A computational notebook on a binder for a winged helix-turn-helix domain

The most distinctive residue of this site is an arginine on an exposed strand of the target. Its long side chain carries a positive charge in a neighborhood that is otherwise largely nonpolar, so a binder has to answer both characters at once. The target is a winged helix-turn-helix domain-containing protein from Halegenticoccus; folds of this family commonly bind DNA. All structures and binding outcomes below were computed by models, and none was measured in a laboratory.

Target sequence: MTRKWDPNGVFDVLADPHVRRILVETRAKRRSVKDLSRICDGSESSIYRRVGVMATHGLLREETKVDREGHHYSVYEPNFETIEVRLNANQLLVTLRQADGSSSTFAEGPESIGGEL

Starting binder sequence: MSEDYEVEIERVGDDEWRITFKKNGKPAPFPFAYLKEEDDGEKVLEMKFYLDELFLYLGEAIEAAIKLGRRILR

Co-folded model of the target and the binder:
């Protein structure tokens, strides 16, 4: 299947300095949107949108917590240990690999390799 | 542009080259890229980033890899 360049692809997501800051800060400690808004000097709505996109791409995983007053909230942490990138003339493959060896692969680019015989 | 990386290419196998990124004559603080030639003659650029080691330079590494790949693979 041929894919077109996606402006919200993994590399466009990682090009955002706020996304990279979120990865750094959530690696150090699981953090809520409220925490990240304070740390990254961004609005809660802006941070919420970014973590949603990051979770969609498998960059973050979400865990629901309950505070002492019974309120539910989410915290986030990185969902990978390594990023492997493979680039050829027709395709960009990005593999997010966890410590246990499991992985998720995303294909980006104007054409899928091997689909045009 | 003012932030272009220079590249140094070293053959490390019959069909594999290691690419070191340099800035101002010094190695960039991120991992090597590898250029490989596959059985069908296609050239492939590969990089591997460890989150624990690259949190400060992840963006620079990705941008350098994309820029290099577009130059090599065109």
């Amino acid at each position: 299947m041929t894919r077109k360049w996606d402006p919200n692809g993994v590399f466009d997501v990682l090009a955002d300095p706020h996304v990279r800051r979120i990865l750094v800060e959530t690696r150090a400690k699981r953090r809520s949107v409220k925490d990240l808004s304070r740390i990254c000097d961004g609005s809660e709505s802006s941070i919420y949108r970014r973590v949603g996109v990051m979770a969609t791409h498998g960059l973050l995983r979400e865990e629901t917590k309950v505070d002492r007053e019974g309120h539910h909230y989410s915290v986030y942490e990185p969902n990978f240990e390594t990023i492997e990138v493979r680039l050829n003339a027709n395709q960009l493959l990005v593999t997010l690999r966890q410590a246990d060896g499991s992985s998720s692969t995303f294909a980006e680019g104007p054409e899928s390799i091997g689909g045009e015989l | 542009m003012s932030e272009d990386y220079e590249v140094e290419i070293e053959r490390v196998g019959d069909d594999e080259w290691r690419i070191t990124f340099k800035k101002n004559g010094k190695p960039a603080p991120f991992p090597f890229a590898y250029l490989k030639e596959e059985d069908d003659g296609e050239k492939v650029l590969e990089m591997k980033f460890y989150l624990d080691e690259l949190f400060l330079y992840l963006g620079e590494a990705i941008e350098a890899a994309i820029k290099l790949g577009r130059r090599i693979l065109r």

The arginine is the target's Arg86. In the starting model, the binder's Glu38 and Glu46 both formed salt bridges with it. The binder's fourth strand, roughly residues 42 to 49, lay along the target strand holding Ile83, Val85 and Leu87, joined to it by backbone hydrogen bonds. After a loop, the binder's first helix placed Phe55, Leu58, Ile62 and Ile66 against target helices. The starting design was the first running best, and each trial changed one binder residue.

Trial 1. The change was isoleucine in place of Val44, on strand 4. Binder with this change was predicted to be a comparable hit to the running best, which stayed as it was. Val44 had packed on the target's Arg86, and Ile44 did the same. The two side chains are both nonpolar and differ little in size, which probably explains the small effect.

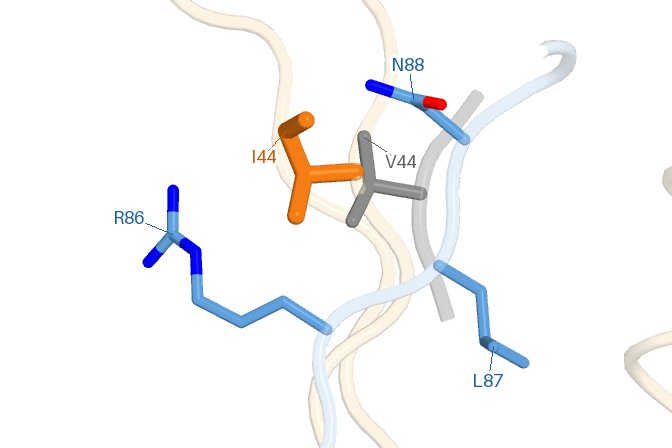
Isoleucine in place of Val44, with the old side chain in gray, the new one in orange and the target's Arg86, Leu87 and Asn88 in blue. Here and below, any dashes link polar atoms that lie close in one sampled model; the description keeps to bonds found in a majority of the models.

Trial 2. The change was leucine in place of Ala65, on helix 1. The complex between the target and the Leu65 variant was predicted to bind more tightly than the running best, so the change was carried forward. Ala65 had made only a marginal contact with the target's Leu87, whereas Leu65 packed on Val85. The larger nonpolar side chain probably helped by covering more of that surface. The modelled salt bridge between the binder's Lys48 and the target's Glu84 was lost, evidently at no net cost to the prediction.

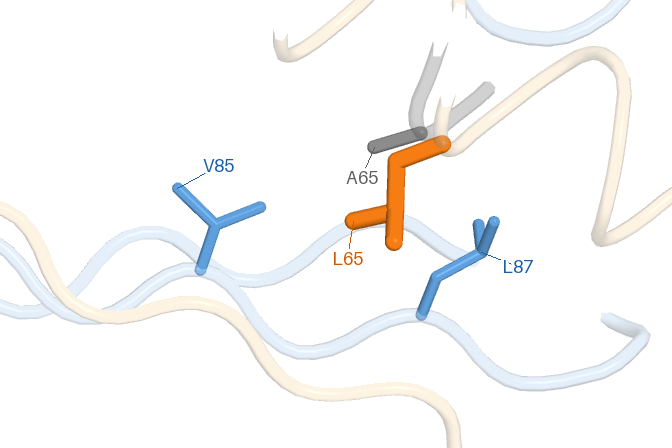
Leucine in place of Ala65 near the target's Val85 and Leu87, with the old binder laid onto the new pose.

Trial 3. The change was phenylalanine in place of Leu45, on strand 4. It was likely, relative to the running best, strongly detrimental to binding the target, and it was dropped. Leu45 had packed on the target's Leu87 and shared a backbone hydrogen bond with it. The variant gave no reliable model of the complex, so its contacts cannot be read. The bulkier aromatic ring may have fitted poorly here.

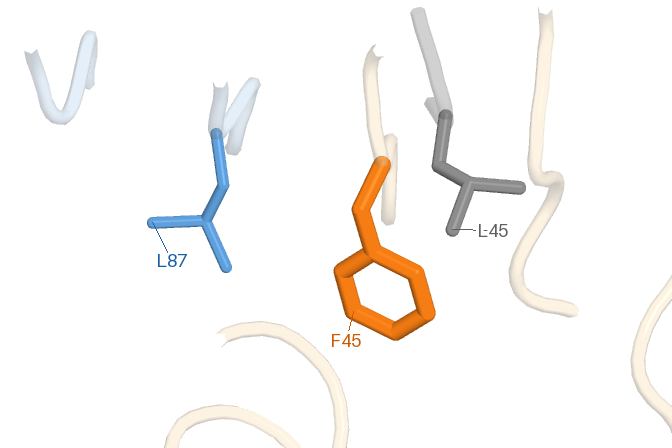
Phenylalanine in place of Leu45, drawn with the target's Leu87.

Trial 4. The change was valine in place of Gly59, on helix 1. Binder with this change was predicted to be a stronger hit than the running best, and it joined Leu65 in the design. Gly59, which has no side chain beyond a hydrogen, had made no steady contact with the target. Val59 packed on the target's Ala15, so the likely gain was a small nonpolar contact where there had been none.

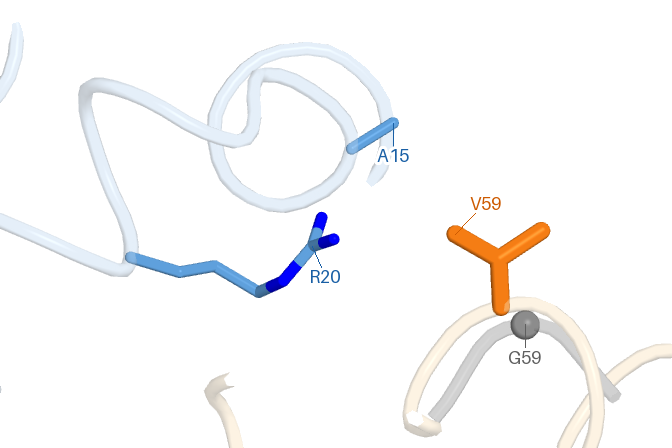
Valine in place of Gly59, drawn with the target's Ala15 and Arg20.

Trial 5. The change was methionine in place of Phe49, on strand 4. The complex between the target and the Met49 variant was predicted to bind less tightly than the running best, and the change was not kept. The backbone hydrogen bond to the target's Ile83 survived, but the packing of Phe49 on Val85 did not. New contacts from the binder's Leu51 to Leu23 and from Ile66 to Leu117 did not make up for it. Losing the aromatic ring's contact is the likely reason.

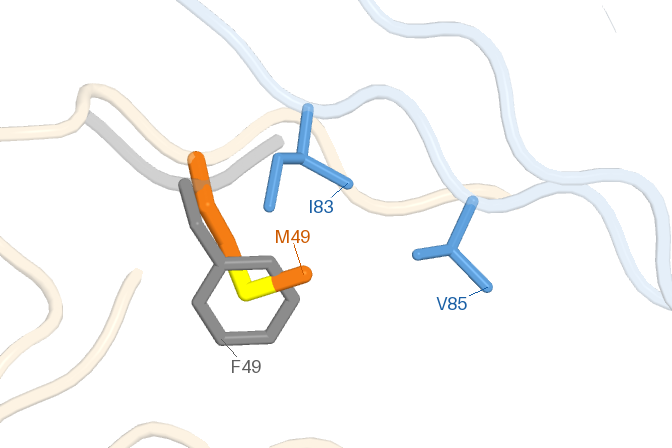
Methionine in place of Phe49, drawn with the target's Ile83 and Val85.

Trial 6. The change was tyrosine in place of Leu51, in the loop before helix 1. It was likely, relative to the running best, neutral for binding the target, so Leu51 remained. Leu51 had packed on the target's Arg27, Pro78 and Phe80. Tyr51 held those contacts, added Leu23 and Glu81, and made a side-chain hydrogen bond to the backbone of Leu23 as well as a backbone pairing with Glu81. Meanwhile the binder's Leu58 lost its packing on Arg20, which may have offset part of the gain.

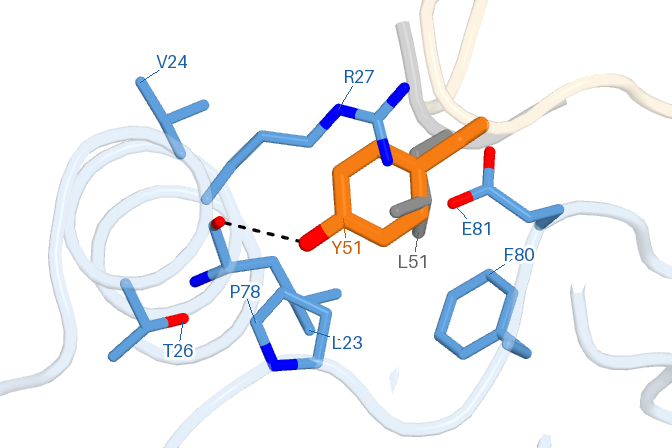
Tyrosine in place of Leu51, drawn with the target's Leu23, Val24, Thr26, Arg27, Pro78, Phe80 and Glu81.

Trial 7. The change was aspartate in place of Glu46, on strand 4. Binder with this change was predicted to be a far weaker hit than the running best, and it was set aside. Glu46 had both packed on the target's Arg86 and formed a salt bridge with it. Aspartate keeps the negative charge but is shorter, so it may not have reached as well. With no dependable pose for the variant, that remains a guess.

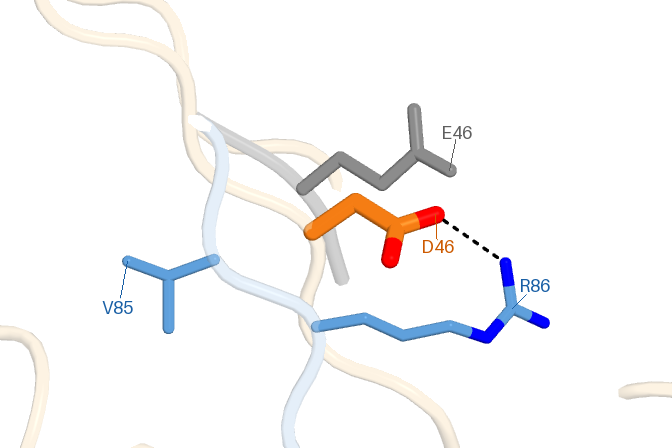
Aspartate in place of Glu46, drawn with the target's Val85 and Arg86.

Trial 8. The change was again phenylalanine in place of Leu45, this time with Val59 also present. The complex between the target and the Phe45 variant was predicted to bind less tightly than the running best, and Leu45 was retained. This time the model was readable: the backbone hydrogen bond to the target's Leu87 remained, but the side-chain packing on Leu87 was gone. The binder's Leu58 also lost Arg20, and Ile66 lost Ile113. Phenylalanine is nonpolar too, so its size or shape is the likelier problem.

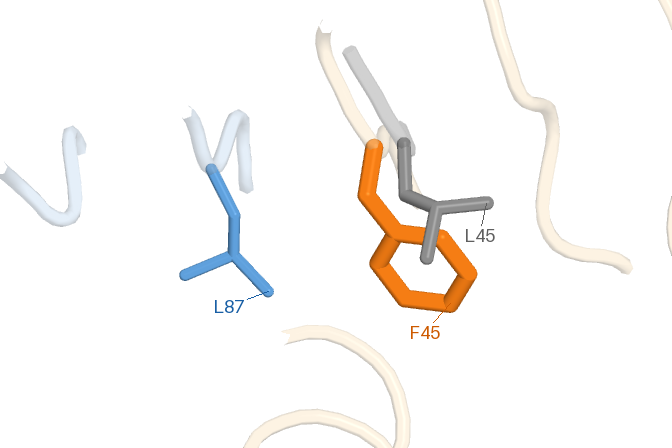
Phenylalanine in place of Leu45 in the design carrying Val59, drawn with the target's Leu87.

Trial 9. The change was tryptophan in place of Met47, on strand 4. It was likely, relative to the running best, strongly detrimental to binding the target, and it was rejected. Met47 had paired with the target's Val85 through the backbone, and Trp47 kept that pairing. Elsewhere, the binder's Phe55 gained Leu23 while Leu58 lost Arg20. These modest shifts do not account for so large a drop.

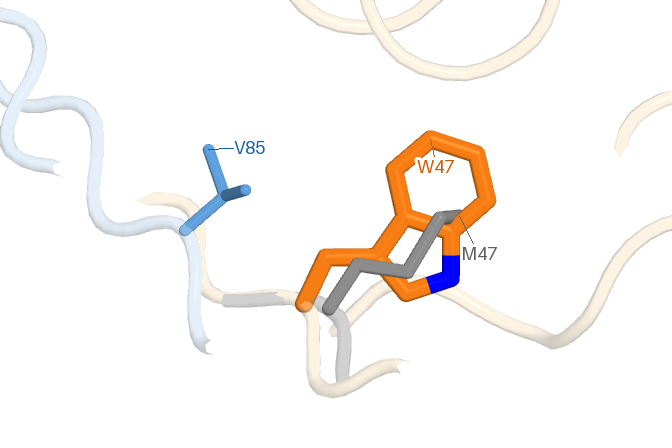
Tryptophan in place of Met47, drawn with the target's Val85.

Trial 10. The change was arginine in place of Leu45. Binder with this change was predicted to be a far weaker hit than the running best, and Leu45 stayed. The leucine's packing on the target's Leu87 was a contact between two nonpolar side chains. A charged arginine is poorly suited to replace it, which probably contributed, though the variant's own pose was too uncertain to interpret.

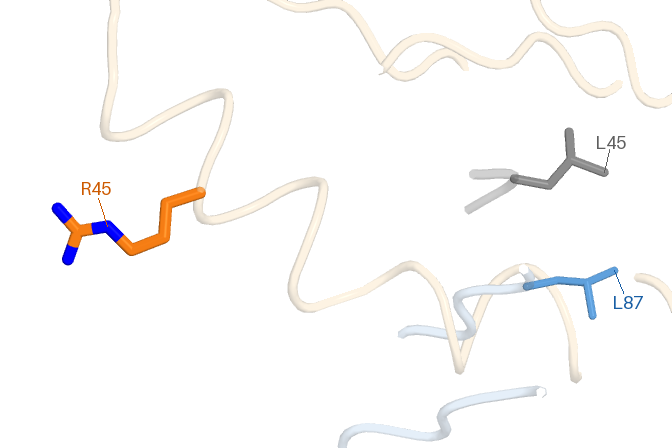
Arginine in place of Leu45, with the variant laid onto the earlier design's pose beside the target's Leu87.

Trial 11. The change was phenylalanine in place of Lys48, on strand 4. The complex between the target and the Phe48 variant was predicted to bind far less tightly than the running best, so Lys48 stayed. The lysine had packed on the target's Thr82 and Glu84. Phenylalanine has no positive charge to set near Glu84, a plausible part of the loss, but the model of this variant was not trustworthy enough to show what replaced those contacts.

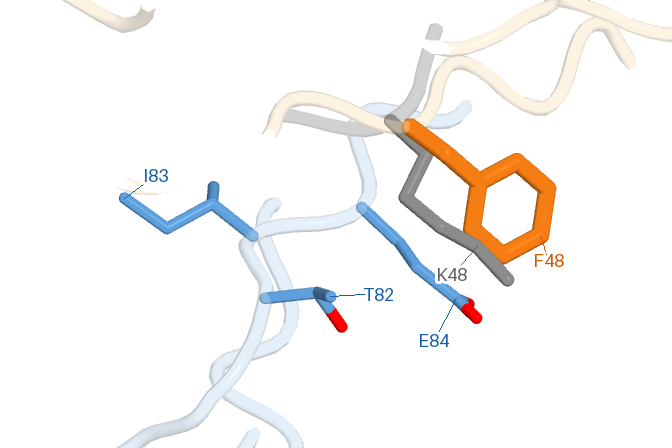
Phenylalanine in place of Lys48, drawn with the target's Thr82, Ile83 and Glu84.

Trial 12. The change was aspartate in place of Met47. It was likely, relative to the running best, strongly detrimental to binding the target, and it was discarded. Met47's recorded contact was its backbone hydrogen bond with the target's Val85. Aspartate puts a negative charge on a strand facing largely nonpolar residues, which may have been unfavorable. No confident arrangement emerged to test that reading.

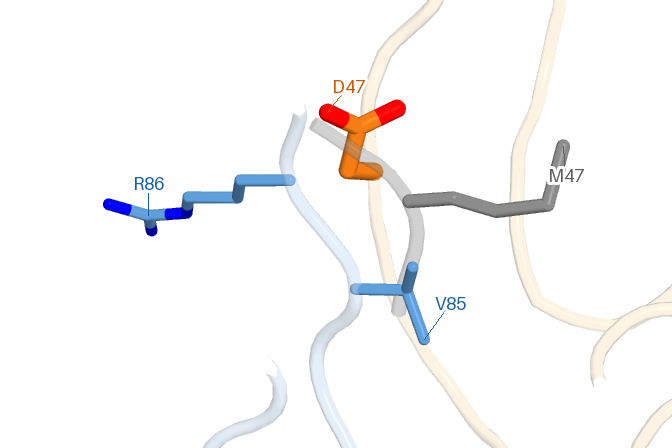
Aspartate in place of Met47, drawn with the target's Val85 and Arg86.

Trial 13. The change was glutamate in place of Leu45. Binder with this change was predicted to be a far weaker hit than the running best, and it went no further. As with arginine, a charged side chain stood where leucine had packed on the target's Leu87. Opposite charges at this position thus shared the same predicted result, which suggests that the loss of nonpolar character matters more than the sign of the charge. The pose was again unreliable.

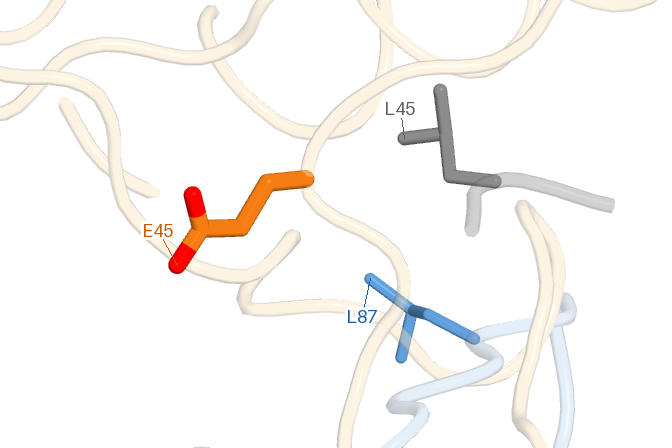
Glutamate in place of Leu45, with the variant laid onto the earlier design's pose beside the target's Leu87.

Trial 14. The change was tryptophan in place of Phe55, near the start of helix 1. The complex between the target and the Trp55 variant was predicted to bind as tightly as the running best, which was left unaltered. Phe55 had packed on the target's Val24 and made a backbone hydrogen bond to Arg20. Trp55 kept both and also packed on Arg20. The similar result fits the swap of one large aromatic side chain for another.

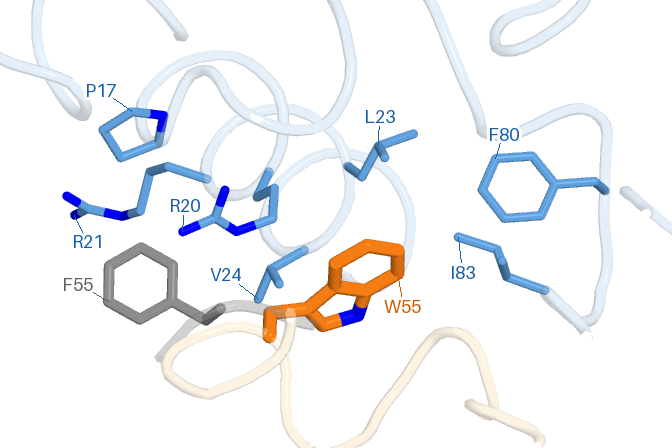
Tryptophan in place of Phe55, drawn with the target's Pro17, Arg20, Arg21, Leu23, Val24, Phe80 and Ile83.

Trial 15. The change was valine in place of Phe49. It was likely, relative to the running best, detrimental to binding the target, and Phe49 was kept. Val49 preserved the backbone hydrogen bond with the target's Ile83 but lost the packing on Val85, just as methionine had. Valine is nonpolar but much smaller than phenylalanine, so it probably left that contact unfilled.

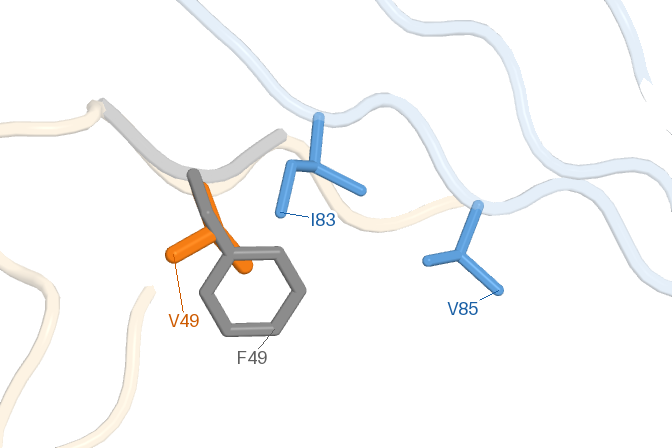
Valine in place of Phe49, drawn with the target's Ile83 and Val85.

Trial 16. The change was glutamine in place of Phe49. Binder with this change was predicted to be a far weaker hit than the running best, and it was not adopted. Glutamine is polar, a poor match for the nonpolar Val85 that Phe49 had packed on. That probably explains why it fared worse than methionine or valine, although its pose could not be relied upon.

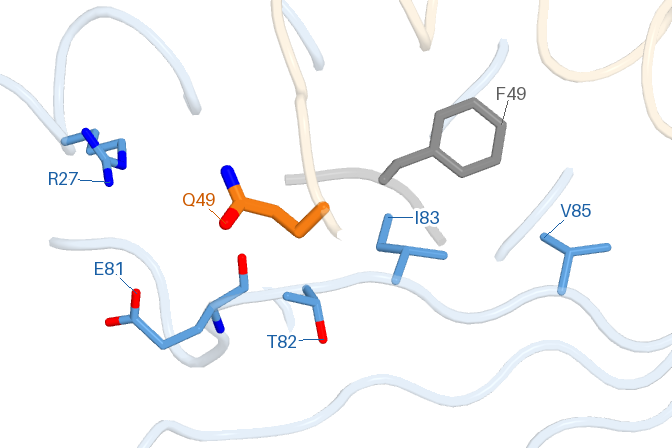
Glutamine in place of Phe49, with the variant laid onto the earlier design's pose beside the target's Arg27, Glu81, Thr82, Ile83 and Val85.

Trial 17. The change was proline in place of Phe55. The complex between the target and the Pro55 variant was predicted to bind as tightly as the running best, which again stood. Pro55 kept the backbone hydrogen bond to the target's Arg20 and packed on both Arg20 and Val24. Those retained contacts are consistent with the even result, and they suggest that an aromatic ring is not essential here.

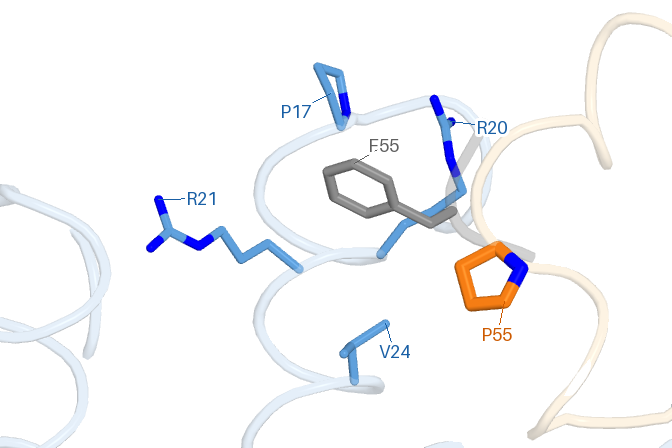
Proline in place of Phe55, drawn with the target's Pro17, Arg20, Arg21 and Val24.

Trial 18. The change was glutamate in place of Tyr50, in the loop after strand 4. It was likely, relative to the running best, strongly beneficial for binding the target, and it was carried forward. Tyr50 had packed on the target's Thr82; Glu50 only grazed Thr82 and Glu81, the latter of like charge. The new contacts lay elsewhere: the binder's Phe55 reached Leu23, and Leu56 packed on Arg20 and made a backbone hydrogen bond to it. The glutamate's own contacts do not explain the gain, which may come from this resettling of the helix.

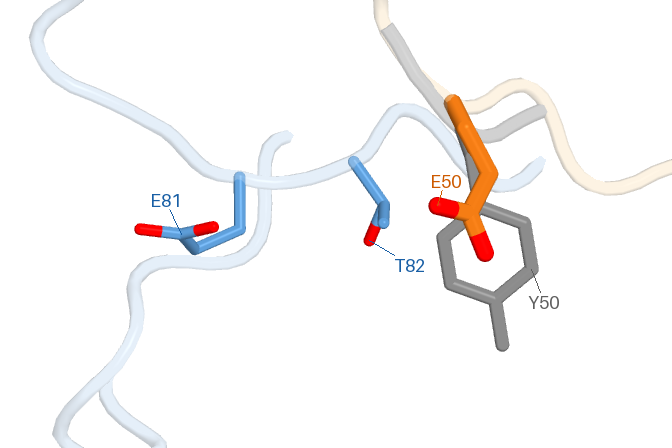
Glutamate in place of Tyr50, drawn with the target's Glu81 and Thr82.

Trial 19. The change was glutamine in place of Leu58, on helix 1. Binder with this change was predicted to be a far weaker hit than the running best, and it was turned down. Leu58 had packed on the target's Leu14 and Arg20; Gln58 made only slight contact with Arg20. The binder's Phe55 also lost Arg20 and Val24, while a new salt bridge from Asp52 to Arg27 did not compensate. Putting a polar side chain against Leu14 is the likely fault.

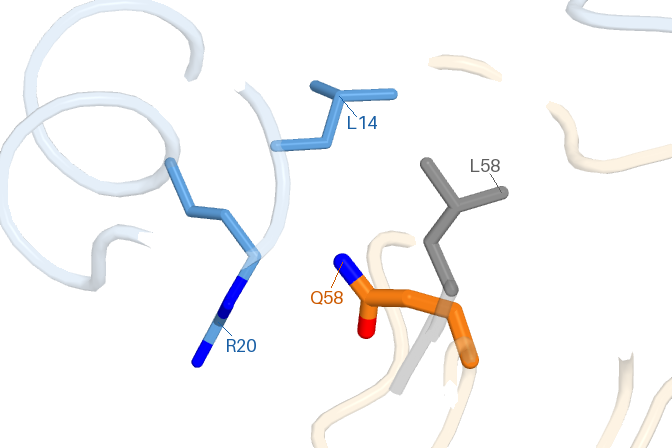
Glutamine in place of Leu58, drawn with the target's Leu14 and Arg20.

The overall best was the design from trial 18, carrying leucine in place of Ala65, valine in place of Gly59 and glutamate in place of Tyr50. It was predicted to bind far more tightly than the starting design.

Final binder sequence: MSEDYEVEIERVGDDEWRITFKKNGKPAPFPFAYLKEEDDGEKVLEMKFELDELFLYLVEAIEALIKLGRRILR

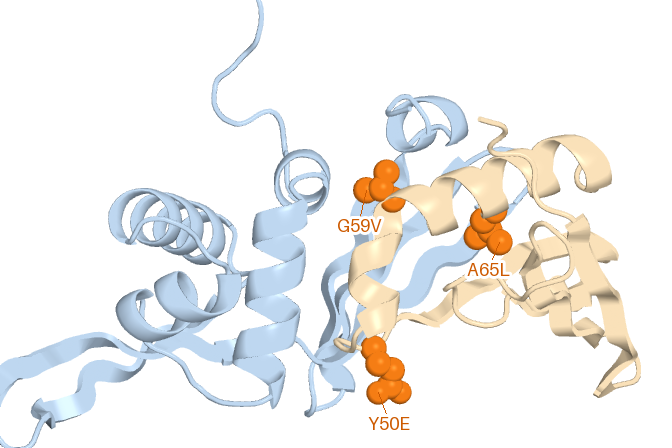
The whole final complex, with the target in pale blue, the binder in pale orange and the side chains that differ from the start as orange spheres.

What this target wants from a binder, so far as the predictions go, is a well-matched strand and a nonpolar helix. On the strand, position 45 favored leucine against the target's Leu87; phenylalanine, arginine and glutamate all fared worse. Position 49 favored phenylalanine against Val85, with smaller or polar replacements losing ground. Position 46 favored glutamate for Arg86, and the shorter aspartate did not substitute. Lysine at 48 and methionine at 47 were also preferred to the alternatives tried, though the reason at 47 is unclear.

On the helix, the predictions favored nonpolar side chains at 58, 59 and 65, facing Leu14, Ala15 and Val85. Position 55 was tolerant, accepting phenylalanine, tryptophan or proline, and position 51 took leucine or tyrosine equally well. Glutamate at 50 was strongly favored over tyrosine, for reasons its own contacts do not show. The main things to avoid are charge at 45, polar side chains at 49 and 58, and the assumption that an intact backbone hydrogen bond is enough: several weaker variants kept theirs.